# Reading a lysine-and-leucine site: a heavy and light chain against FOKN1_2218

The most distinctive feature of this site is a lysine in a loop near the target's N-terminus: a positive charge standing beside a largely greasy surface of helix and strand. The target is the YcgL domain-containing protein FOKN1_2218, from Pseudomonadota, and the binder is an antibody Fv. Every structure and every outcome here is computed, not measured, so whether any of these designs really binds is unknown.

Target sequence: MQCVIYKGDRKADTYLYVECEGDFSRVPDSLLQLLGNLEQVMTLELHPERTLARADPEQVREHLRRQGFYLQLPPETRDPVL

Starting design, heavy and light chains: VH: QVQLQESGPGLVAPSQSLSITCTVSGFSLTDDGVNWVRQPPGKGLEWLGMINYEGNTYYNSALKSRLSISKDNSKSQVFLKMNSLHTDDTARYYCARDYVLLLDYWGQGTTVTVSS VL: DIVLTQSPASLSASVGETVTITCRASGNINNQLAWYQQKQGKSPQLLVYYASMLVDGVPSRFSGSGSGTQYSLKINSLQPDDFGSYYCQHFSKNSSTFGGGTKLEIK

Computed backbone of the complex, before any changes:
Amino acid sequence: MQCVIYKGDRKADTYLYVECEGDFSRVPDSLLQLLGNLEQVMTLELHPERTLARADPEQVREHLRRQGFYLQLPPETRDPVL
Amino acid sequence: QVQLQESGPGLVAPSQSLSITCTVSGFSLTDDGVNWVRQPPGKGLEWLGMINYEGNTYYNSALKSRLSISKDNSKSQVFLKMNSLHTDDTARYYCARDYVLLLDYWGQGTTVTVSS
Amino acid sequence: DIVLTQSPASLSASVGETVTITCRASGNINNQLAWYQQKQGKSPQLLVYYASMLVDGVPSRFSGSGSGTQYSLKINSLQPDDFGSYYCQHFSKNSSTFGGGTKLEIK
Repeated sequence: MQCVIYKGDRKADTYLYVECEGDFSRVPDSLLQLLGNLEQVMTLELHPERTLARADPEQVREHLRRQGFYLQLPPETRDPVL
Repeated sequence: QVQLQESGPGLVAPSQSLSITCTVSGFSLTDDGVNWVRQPPGKGLEWLGMINYEGNTYYNSALKSRLSISKDNSKSQVFLKMNSLHTDDTARYYCARDYVLLLDYWGQGTTVTVSS
Repeated sequence: DIVLTQSPASLSASVGETVTITCRASGNINNQLAWYQQKQGKSPQLLVYYASMLVDGVPSRFSGSGSGTQYSLKINSLQPDDFGSYYCQHFSKNSSTFGGGTKLEIK
């Protein structure tokens, strides 16, 4: 499965994944408004062996099939592990 | 790191007004909103209202006539005011960050008791 | 206004069991639903957003599902740390509401 990753100019650490370039038809309008102007960051293929830094590839594939988008939130900020 | 902390009066008499301050750090109130949520003892969560990054406010329709939310972006503070208190307004009051409509960080909450 | 009805209001279960908590909306909420966990004496924590997306660091034994007006939170292989209260939330640009909660107790 291929996906296209966007970021909005209002949220630096939040990413929006869609299956097709420029196809935001299944993304809630309120979410698009909150993200601001979207810039394409990359296109990538989601293979079972694909590793993503901040997302589970299987979760991403399922959401793209069922809902038409995946929203990656910023990582939780905590004290360093000692 | 994102933190929110509520500060309130503790004990308030019926018919008086409640004022609670939410002090935030680790994010700017010009970037993200804040929601207010309360929880009466032994009961569930009740959404009270919110203020978004633009300063627009929205309220629980059942409580709207008694609520006012405002903020001071430069002080990193959000304010909740509730008028005409009843004893059933006794609850723990939380503020939480509104990040793209999601309440991802919560304060510890502050308990307010309305009693004569 | 959207009303969320959670069921059951409480349940008891043993470590290792699988449980399902449901949340029914009074109208179509288009997956704009989140799940929160609240442990005794603590603030709520976001677990699931947009019906089925897991917050980073939430164990994969948690899963959210549903669409339209019917949503569920499933917890496989319960652990001691999973006991507490669970709340669904409908969120929108202008409003929010919580379900009544489900208290999950150790048997």

Residues are numbered sequentially along each chain. The lysine is target K11. In the starting model, heavy D32 forms a salt bridge with it and heavy D31 adds a backbone hydrogen bond. The third heavy loop (CDR-H3) crosses to target L31, L34, L73 and P74. The light chain covers the helix residues H63 and Q67 and the strand from F69 to L71. Each round below is compared with the baseline, the best design so far.

## The heavy-chain tip and the light-chain strand contact

The first round pairs heavy L101Y with light Y49M. Heavy L101, in CDR-H3, rests against target L34. Light Y49, a framework residue, touches L71 and L73 and hydrogen-bonds to the backbone of L71. Predicted binding is far weaker, and the baseline stays. Y101 now reaches S30 as well as L34, M49 keeps both leucines but not the hydrogen bond, and the whole pose shifts. The larger tyrosine at 101 may be hard to accommodate, though the pairing leaves this open.

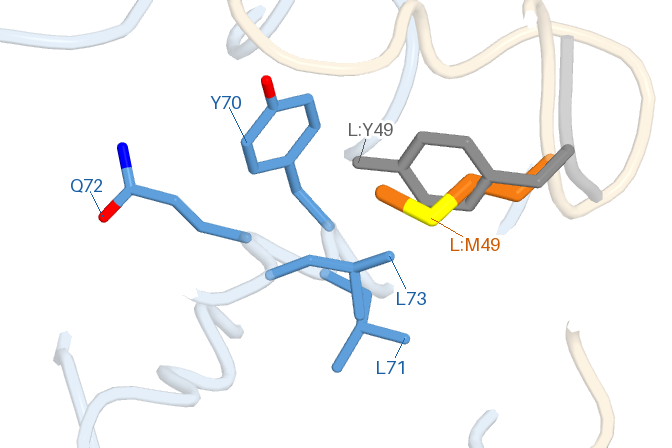
Light Y49M beside target Y70, L71, Q72 and L73, with the old side chain gray, the new one orange and the target blue. Each close-up shows one of several predicted models, with close polar atoms joined by dashes; the discussion ignores those that don't recur across predictions.

The next round carries heavy L101Q and light Y50N. L101 is the same L34 contact; light Y50, in CDR-L2, lies against target F69 and L71. The pair is predicted to bind much worse, and the baseline is kept. The model gives no reliable placement, so there are no new contacts to read. A plausible reason is that both mutations set polar amides against nonpolar neighbors.

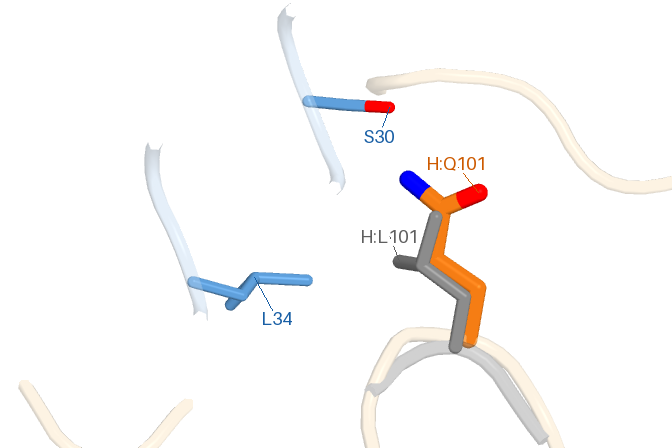
Heavy L101Q laid onto the baseline pose, near target S30 and L34.

Heavy Y105W and light Y49H come next. Heavy Y105, at the far end of CDR-H3, only grazes E76 and T77, while Y49 makes the L71 and L73 contacts described above. The modelled interaction is about as strong as before, so the baseline does not change. W105 settles against E76. H49 loses the hydrogen bond to L71 but still touches both leucines, and that surviving contact may be why little changes.

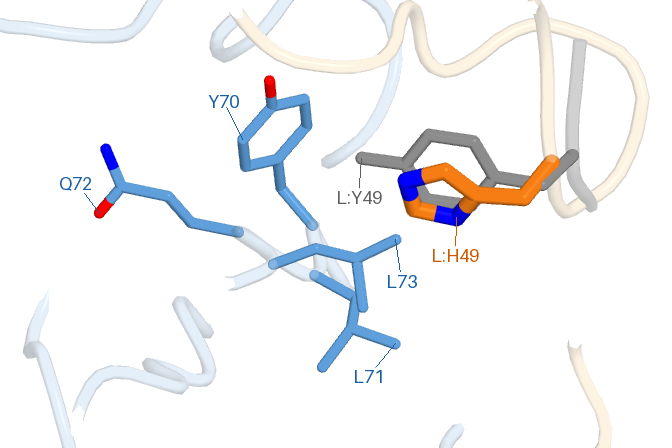
Light Y49H beside target Y70, L71, Q72 and L73.

## The tyrosine of CDR-H3 and the light chain's second loop

This round combines heavy Y99F with light M53N. Heavy Y99 spans K11, T14, L73 and P74 and hydrogen-bonds to T14; light M53, in CDR-L2, covers H63, F69, Y70 and L71. The pair is expected to reduce affinity, and the baseline holds. F99 keeps the four contacts but, lacking a hydroxyl, loses the hydrogen bond. N53 gains hydrogen bonds to H63 but gives up F69 and L71, and light N31 loses its contact with Q67. The likely cost is lost greasy cover over the strand, with the loss at T14 possibly adding to it.

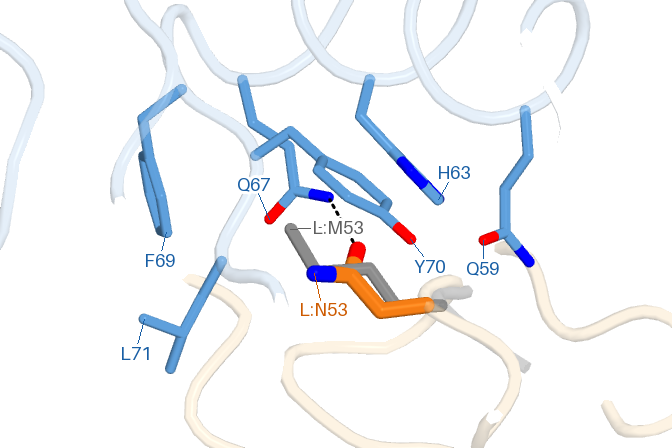
Light M53N near target Q59, H63, Q67, F69, Y70 and L71.

Heavy Y53L and light Y50H follow. Heavy Y53, in CDR-H2, lies over R10 and L34; light Y50 covers F69 and L71. The mutations are predicted to diminish binding sharply, and the baseline remains. Neither new side chain can be placed with confidence. Histidine is smaller and more polar than tyrosine, which may suit F69 and L71 less well, but the effect of Y53L is not separated here.

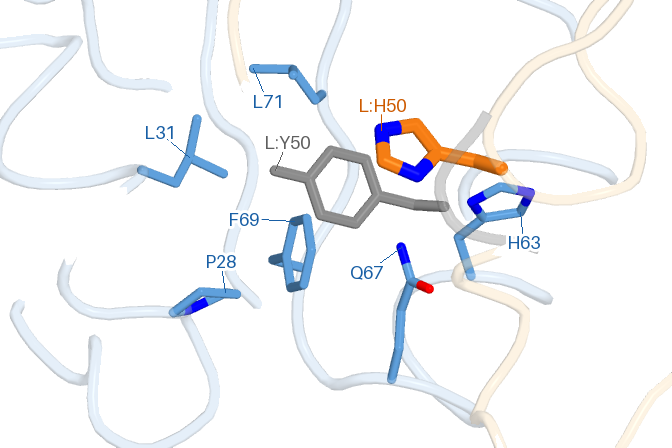
Light Y50H near target P28, L31, H63, Q67, F69 and L71.

In the following round, heavy Y99Q joins heavy L102V. Y99 is the contact with K11, T14, L73 and P74, and its neighbor L102 sits on L73. Predicted binding is much weaker, leaving the baseline in place. No dependable pose emerges. Glutamine has no aromatic ring to spread over L73 and P74, a likely contributor, while valine offers L73 less surface.

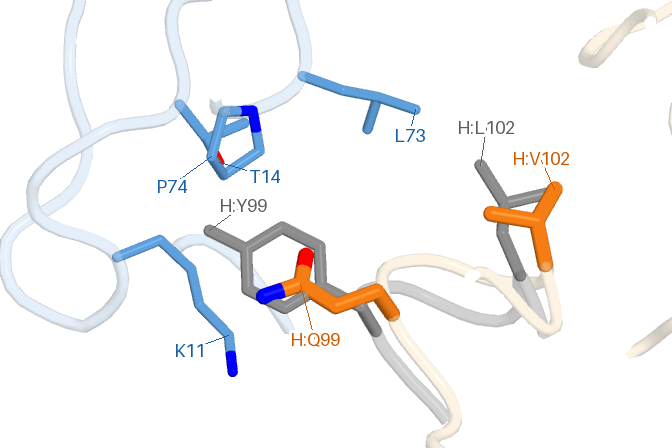
Heavy Y99Q and L102V laid onto the baseline pose, near target K11, T14, L73 and P74.

## The hydrophobic core of CDR-H3

Heavy V100H and heavy L102F are tried together. V100 touches K11 and L31, and L102 touches L73. The double mutant is predicted to bind far worse, and the baseline is unchanged. The model does not settle on a trustworthy position for either residue. Histidine is more polar than valine and so a poorer match for L31, which may be part of the problem; the phenylalanine's share is unknown.

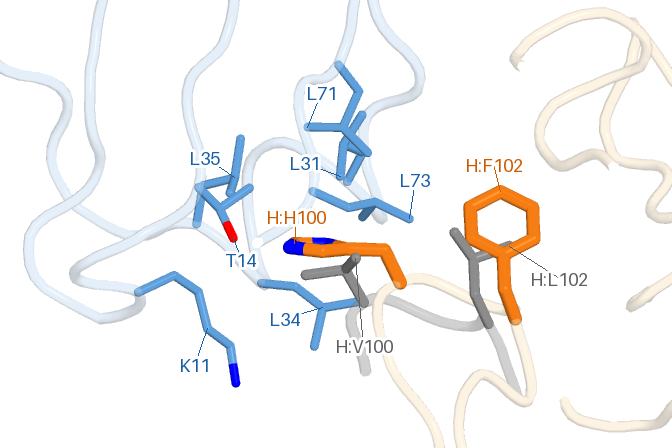
Heavy V100H and L102F laid onto the baseline pose, near target K11, T14, L31, L34, L35, L71 and L73.

Next, heavy Y99R is paired with light Y49L. Y99 holds its place over K11, T14, L73 and P74, and Y49 its contacts with L71 and L73. The modelled interaction gets much weaker, and the baseline carries on. New contacts cannot be read with any certainty. Arginine would bring a positive charge close to K11, so repulsion is a reasonable suspicion.

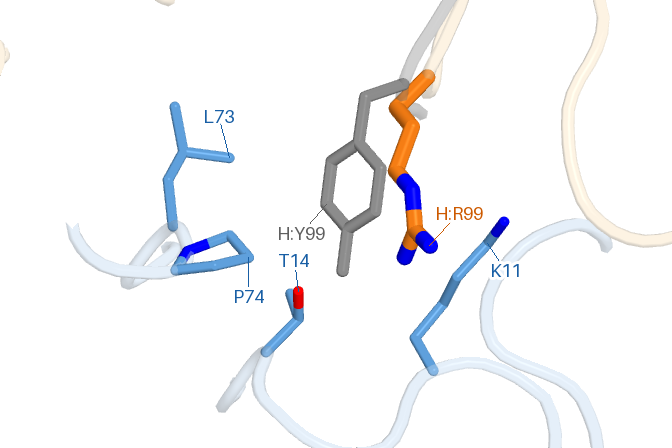
Heavy Y99R laid onto the baseline pose, near target K11, T14, L73 and P74.

Heavy L102K and heavy Y105W make up the next round. L102 contacts L73, and Y105 skims E76 and T77. Affinity is expected to fall steeply, and the baseline stays put. The pose is again unreliable. Since Y105W was also present in the round that changed little, suspicion falls on L102K: a charged side chain is a poor partner for L73. That is a comparison across pairs, not proof.

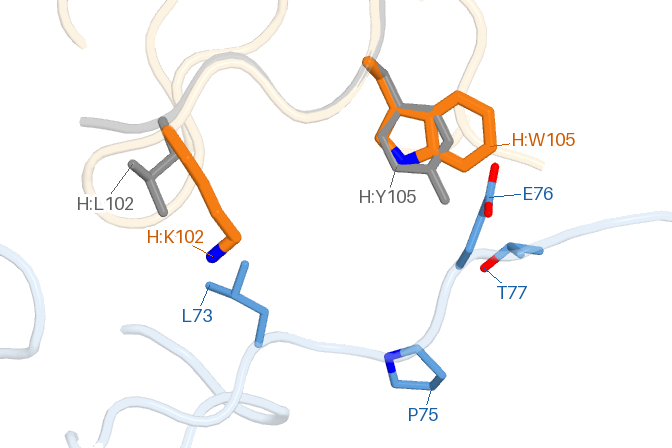
Heavy Y105W and L102K laid onto the baseline pose, near target L73, P75, E76 and T77.

## The light chain on the H63–Q67 helix

Heavy Y53L returns, now with light S52L. Y53 covers R10 and L34; light S52, in CDR-L2, hydrogen-bonds to H63 through both backbone and side chain. This pair is predicted to boost binding, and it becomes the new baseline. L53 merely skims L34. L52 gives up H63 and lies along R66 and Q67, while heavy V100 gains L34, light Y50 gains L31, and light N31 loses its hold on Q67. The added nonpolar contact at 52 may outweigh the lost hydrogen bonds, but neither mutation is isolated.

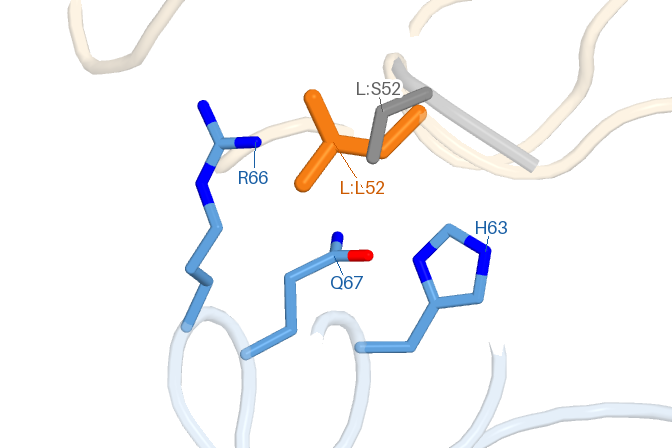
Light S52L near target H63, R66 and Q67.

On this baseline, heavy Y99V is combined with light Y49N. Y99 still covers K11, T14, L73 and P74, and Y49 still meets L71 and L73. Predicted binding drops heavily, and the baseline is retained. No convincing pose is found. Valine has neither the ring nor the hydroxyl of tyrosine, which could leave much of that surface uncovered.

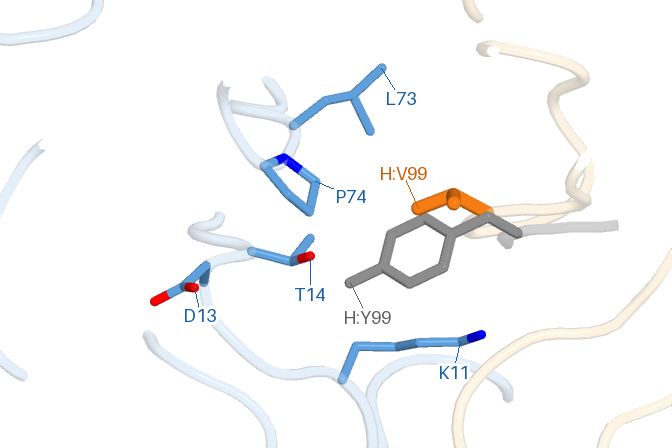
Heavy Y99V near target K11, D13, T14, L73 and P74.

Heavy Y105P and light L52E come next. Y105 lightly touches P75, E76 and T77, and L52 rests on R66 and Q67. The pair is predicted to bind worse, so the baseline is not replaced. On paper E52 does well, with a salt bridge to R66 and hydrogen bonds to H63, and P105 meets R78. Yet heavy Y99 loses T14, heavy V100 loses L34 and light Y50 loses L31. Those losses may explain the result; the new contacts do not.

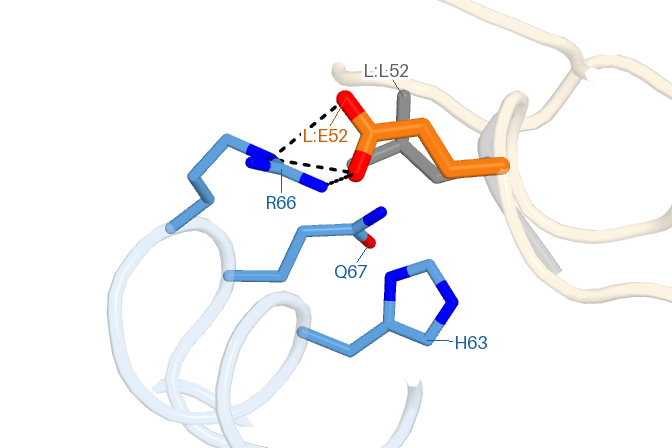
Light L52E near target H63, R66 and Q67.

## Back across the leucine face

Heavy V100H appears again, this time with light L52Y. V100 now touches K11, L31 and L34, and L52 lies on R66 and Q67. The mutations are expected to reduce affinity greatly, and the baseline survives. Neither residue has a dependable placement. The polar histidine is again a doubtful match for leucines, although L52Y could also be to blame.

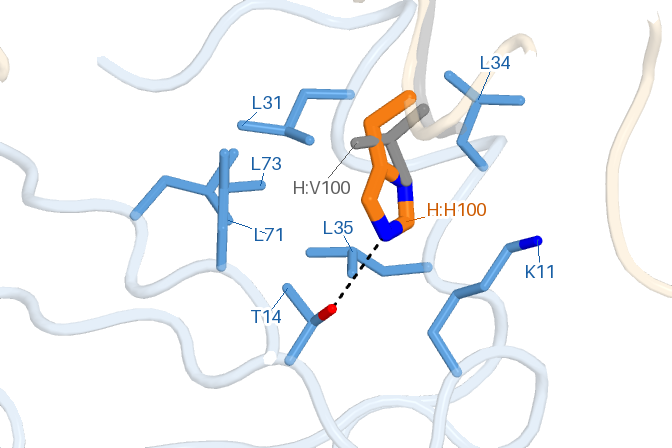
Heavy V100H near target K11, T14, L31, L34, L35, L71 and L73.

Heavy L101Y also returns, alongside light Q32I. L101 sits on L34, and light Q32, in CDR-L1, just brushes P28 and S30. Predicted binding is far weaker, and the baseline stands. Y101 touches S30 and L34, I32 meets P28, and Y99 gains a hydrogen bond to the backbone of A12, but V100 loses L34. The listed contacts do not account for so large a drop.

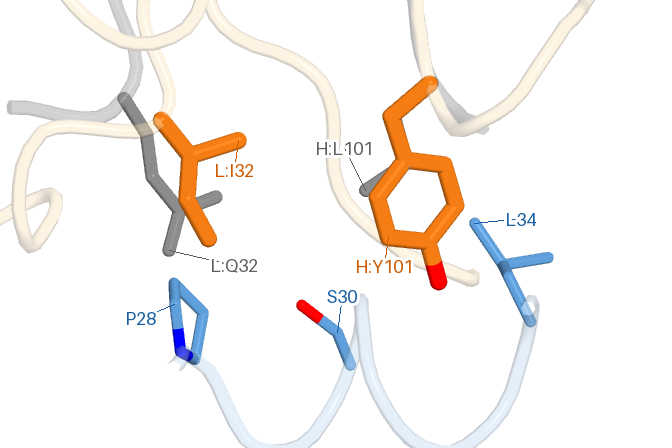
Heavy L101Y and light Q32I near target P28, S30 and L34.

Heavy L53Y, which restores the original tyrosine, is joined by light N31Q. L53 only skims L34, and light N31, in CDR-L1, only skims Q67. The pair is predicted to bind better and becomes the baseline. Y53 lies against R10, and Q31 both touches and hydrogen-bonds to Q67. Heavy D31 gains a backbone hydrogen bond to R10 and Y99 one to the backbone of A12, though Y99 loses its packing against T14. Glutamine's extra length may help it reach Q67; the pairing prevents firm credit.

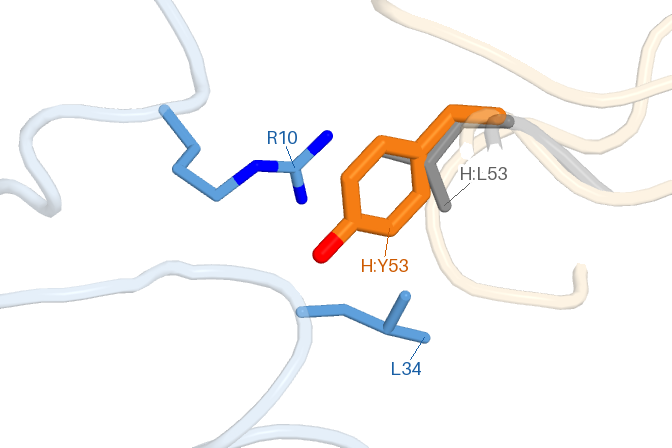
Heavy L53Y near target R10 and L34.

Heavy Y53I and heavy L102M are introduced together. Y53 rests on R10, and L102 on L73. The modelled interaction becomes much weaker, and the baseline is kept. I53 finds no steady partner, M102 only grazes L71 and L73, and D31 loses its bond to R10. Weakened contact at both positions fits the drop, without separating them.

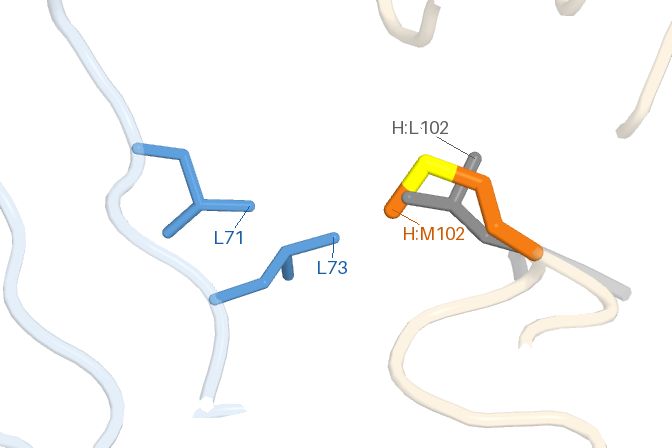
Heavy L102M near target L71 and L73.

The best design is therefore the one from the L53Y + N31Q round. With heavy Y53 restored, it differs from the start only by light S52L and N31Q, and its predicted binding is far stronger.

Final design, heavy and light chains: VH: QVQLQESGPGLVAPSQSLSITCTVSGFSLTDDGVNWVRQPPGKGLEWLGMINYEGNTYYNSALKSRLSISKDNSKSQVFLKMNSLHTDDTARYYCARDYVLLLDYWGQGTTVTVSS VL: DIVLTQSPASLSASVGETVTITCRASGNINQQLAWYQQKQGKSPQLLVYYALMLVDGVPSRFSGSGSGTQYSLKINSLQPDDFGSYYCQHFSKNSSTFGGGTKLEIK

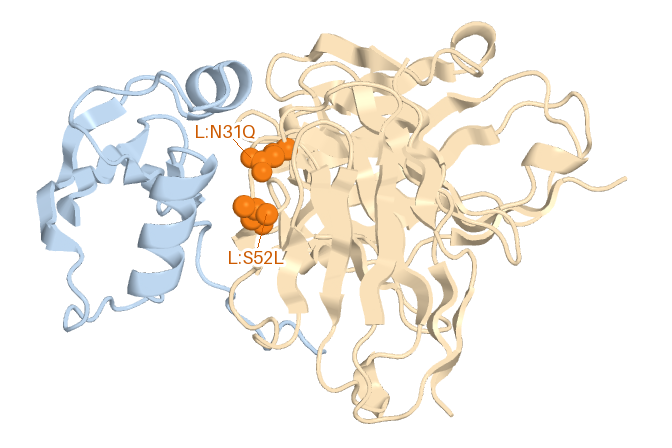
The whole final complex, target pale blue and binder pale orange, with the side chains that differ from the start as orange spheres.

## What this target wants from a binder

The predictions favor keeping acidic heavy D31 and D32 near K11, positions that were never varied. They also favor tyrosine at heavy 99, where both the ring and the hydroxyl have contacts to make: F, Q, R and V all appear in weaker pairs. Heavy 100, 101 and 102 face leucines and seem to want compact aliphatic side chains, V, L and L; every substitution tried there came in a weakened pair.

On the light chain, the predictions favor a nonpolar residue at 53 and an aromatic one at 50. Position 49 may tolerate histidine, but M, L and N all sit in much weaker pairs. Leucine at 52 and glutamine at 31 together account for the predicted gain over the start, though their shares are unknown. Heavy 53 is less clear, since leucine and tyrosine each appear in an improved pair.

What to avoid is polarity or charge against the leucines, and added positive charge near K11. It is also unwise to count hydrogen bonds alone: E52 gains several contacts, yet its pair is predicted to bind worse. Because every round changed two residues, single mutations are the natural next test.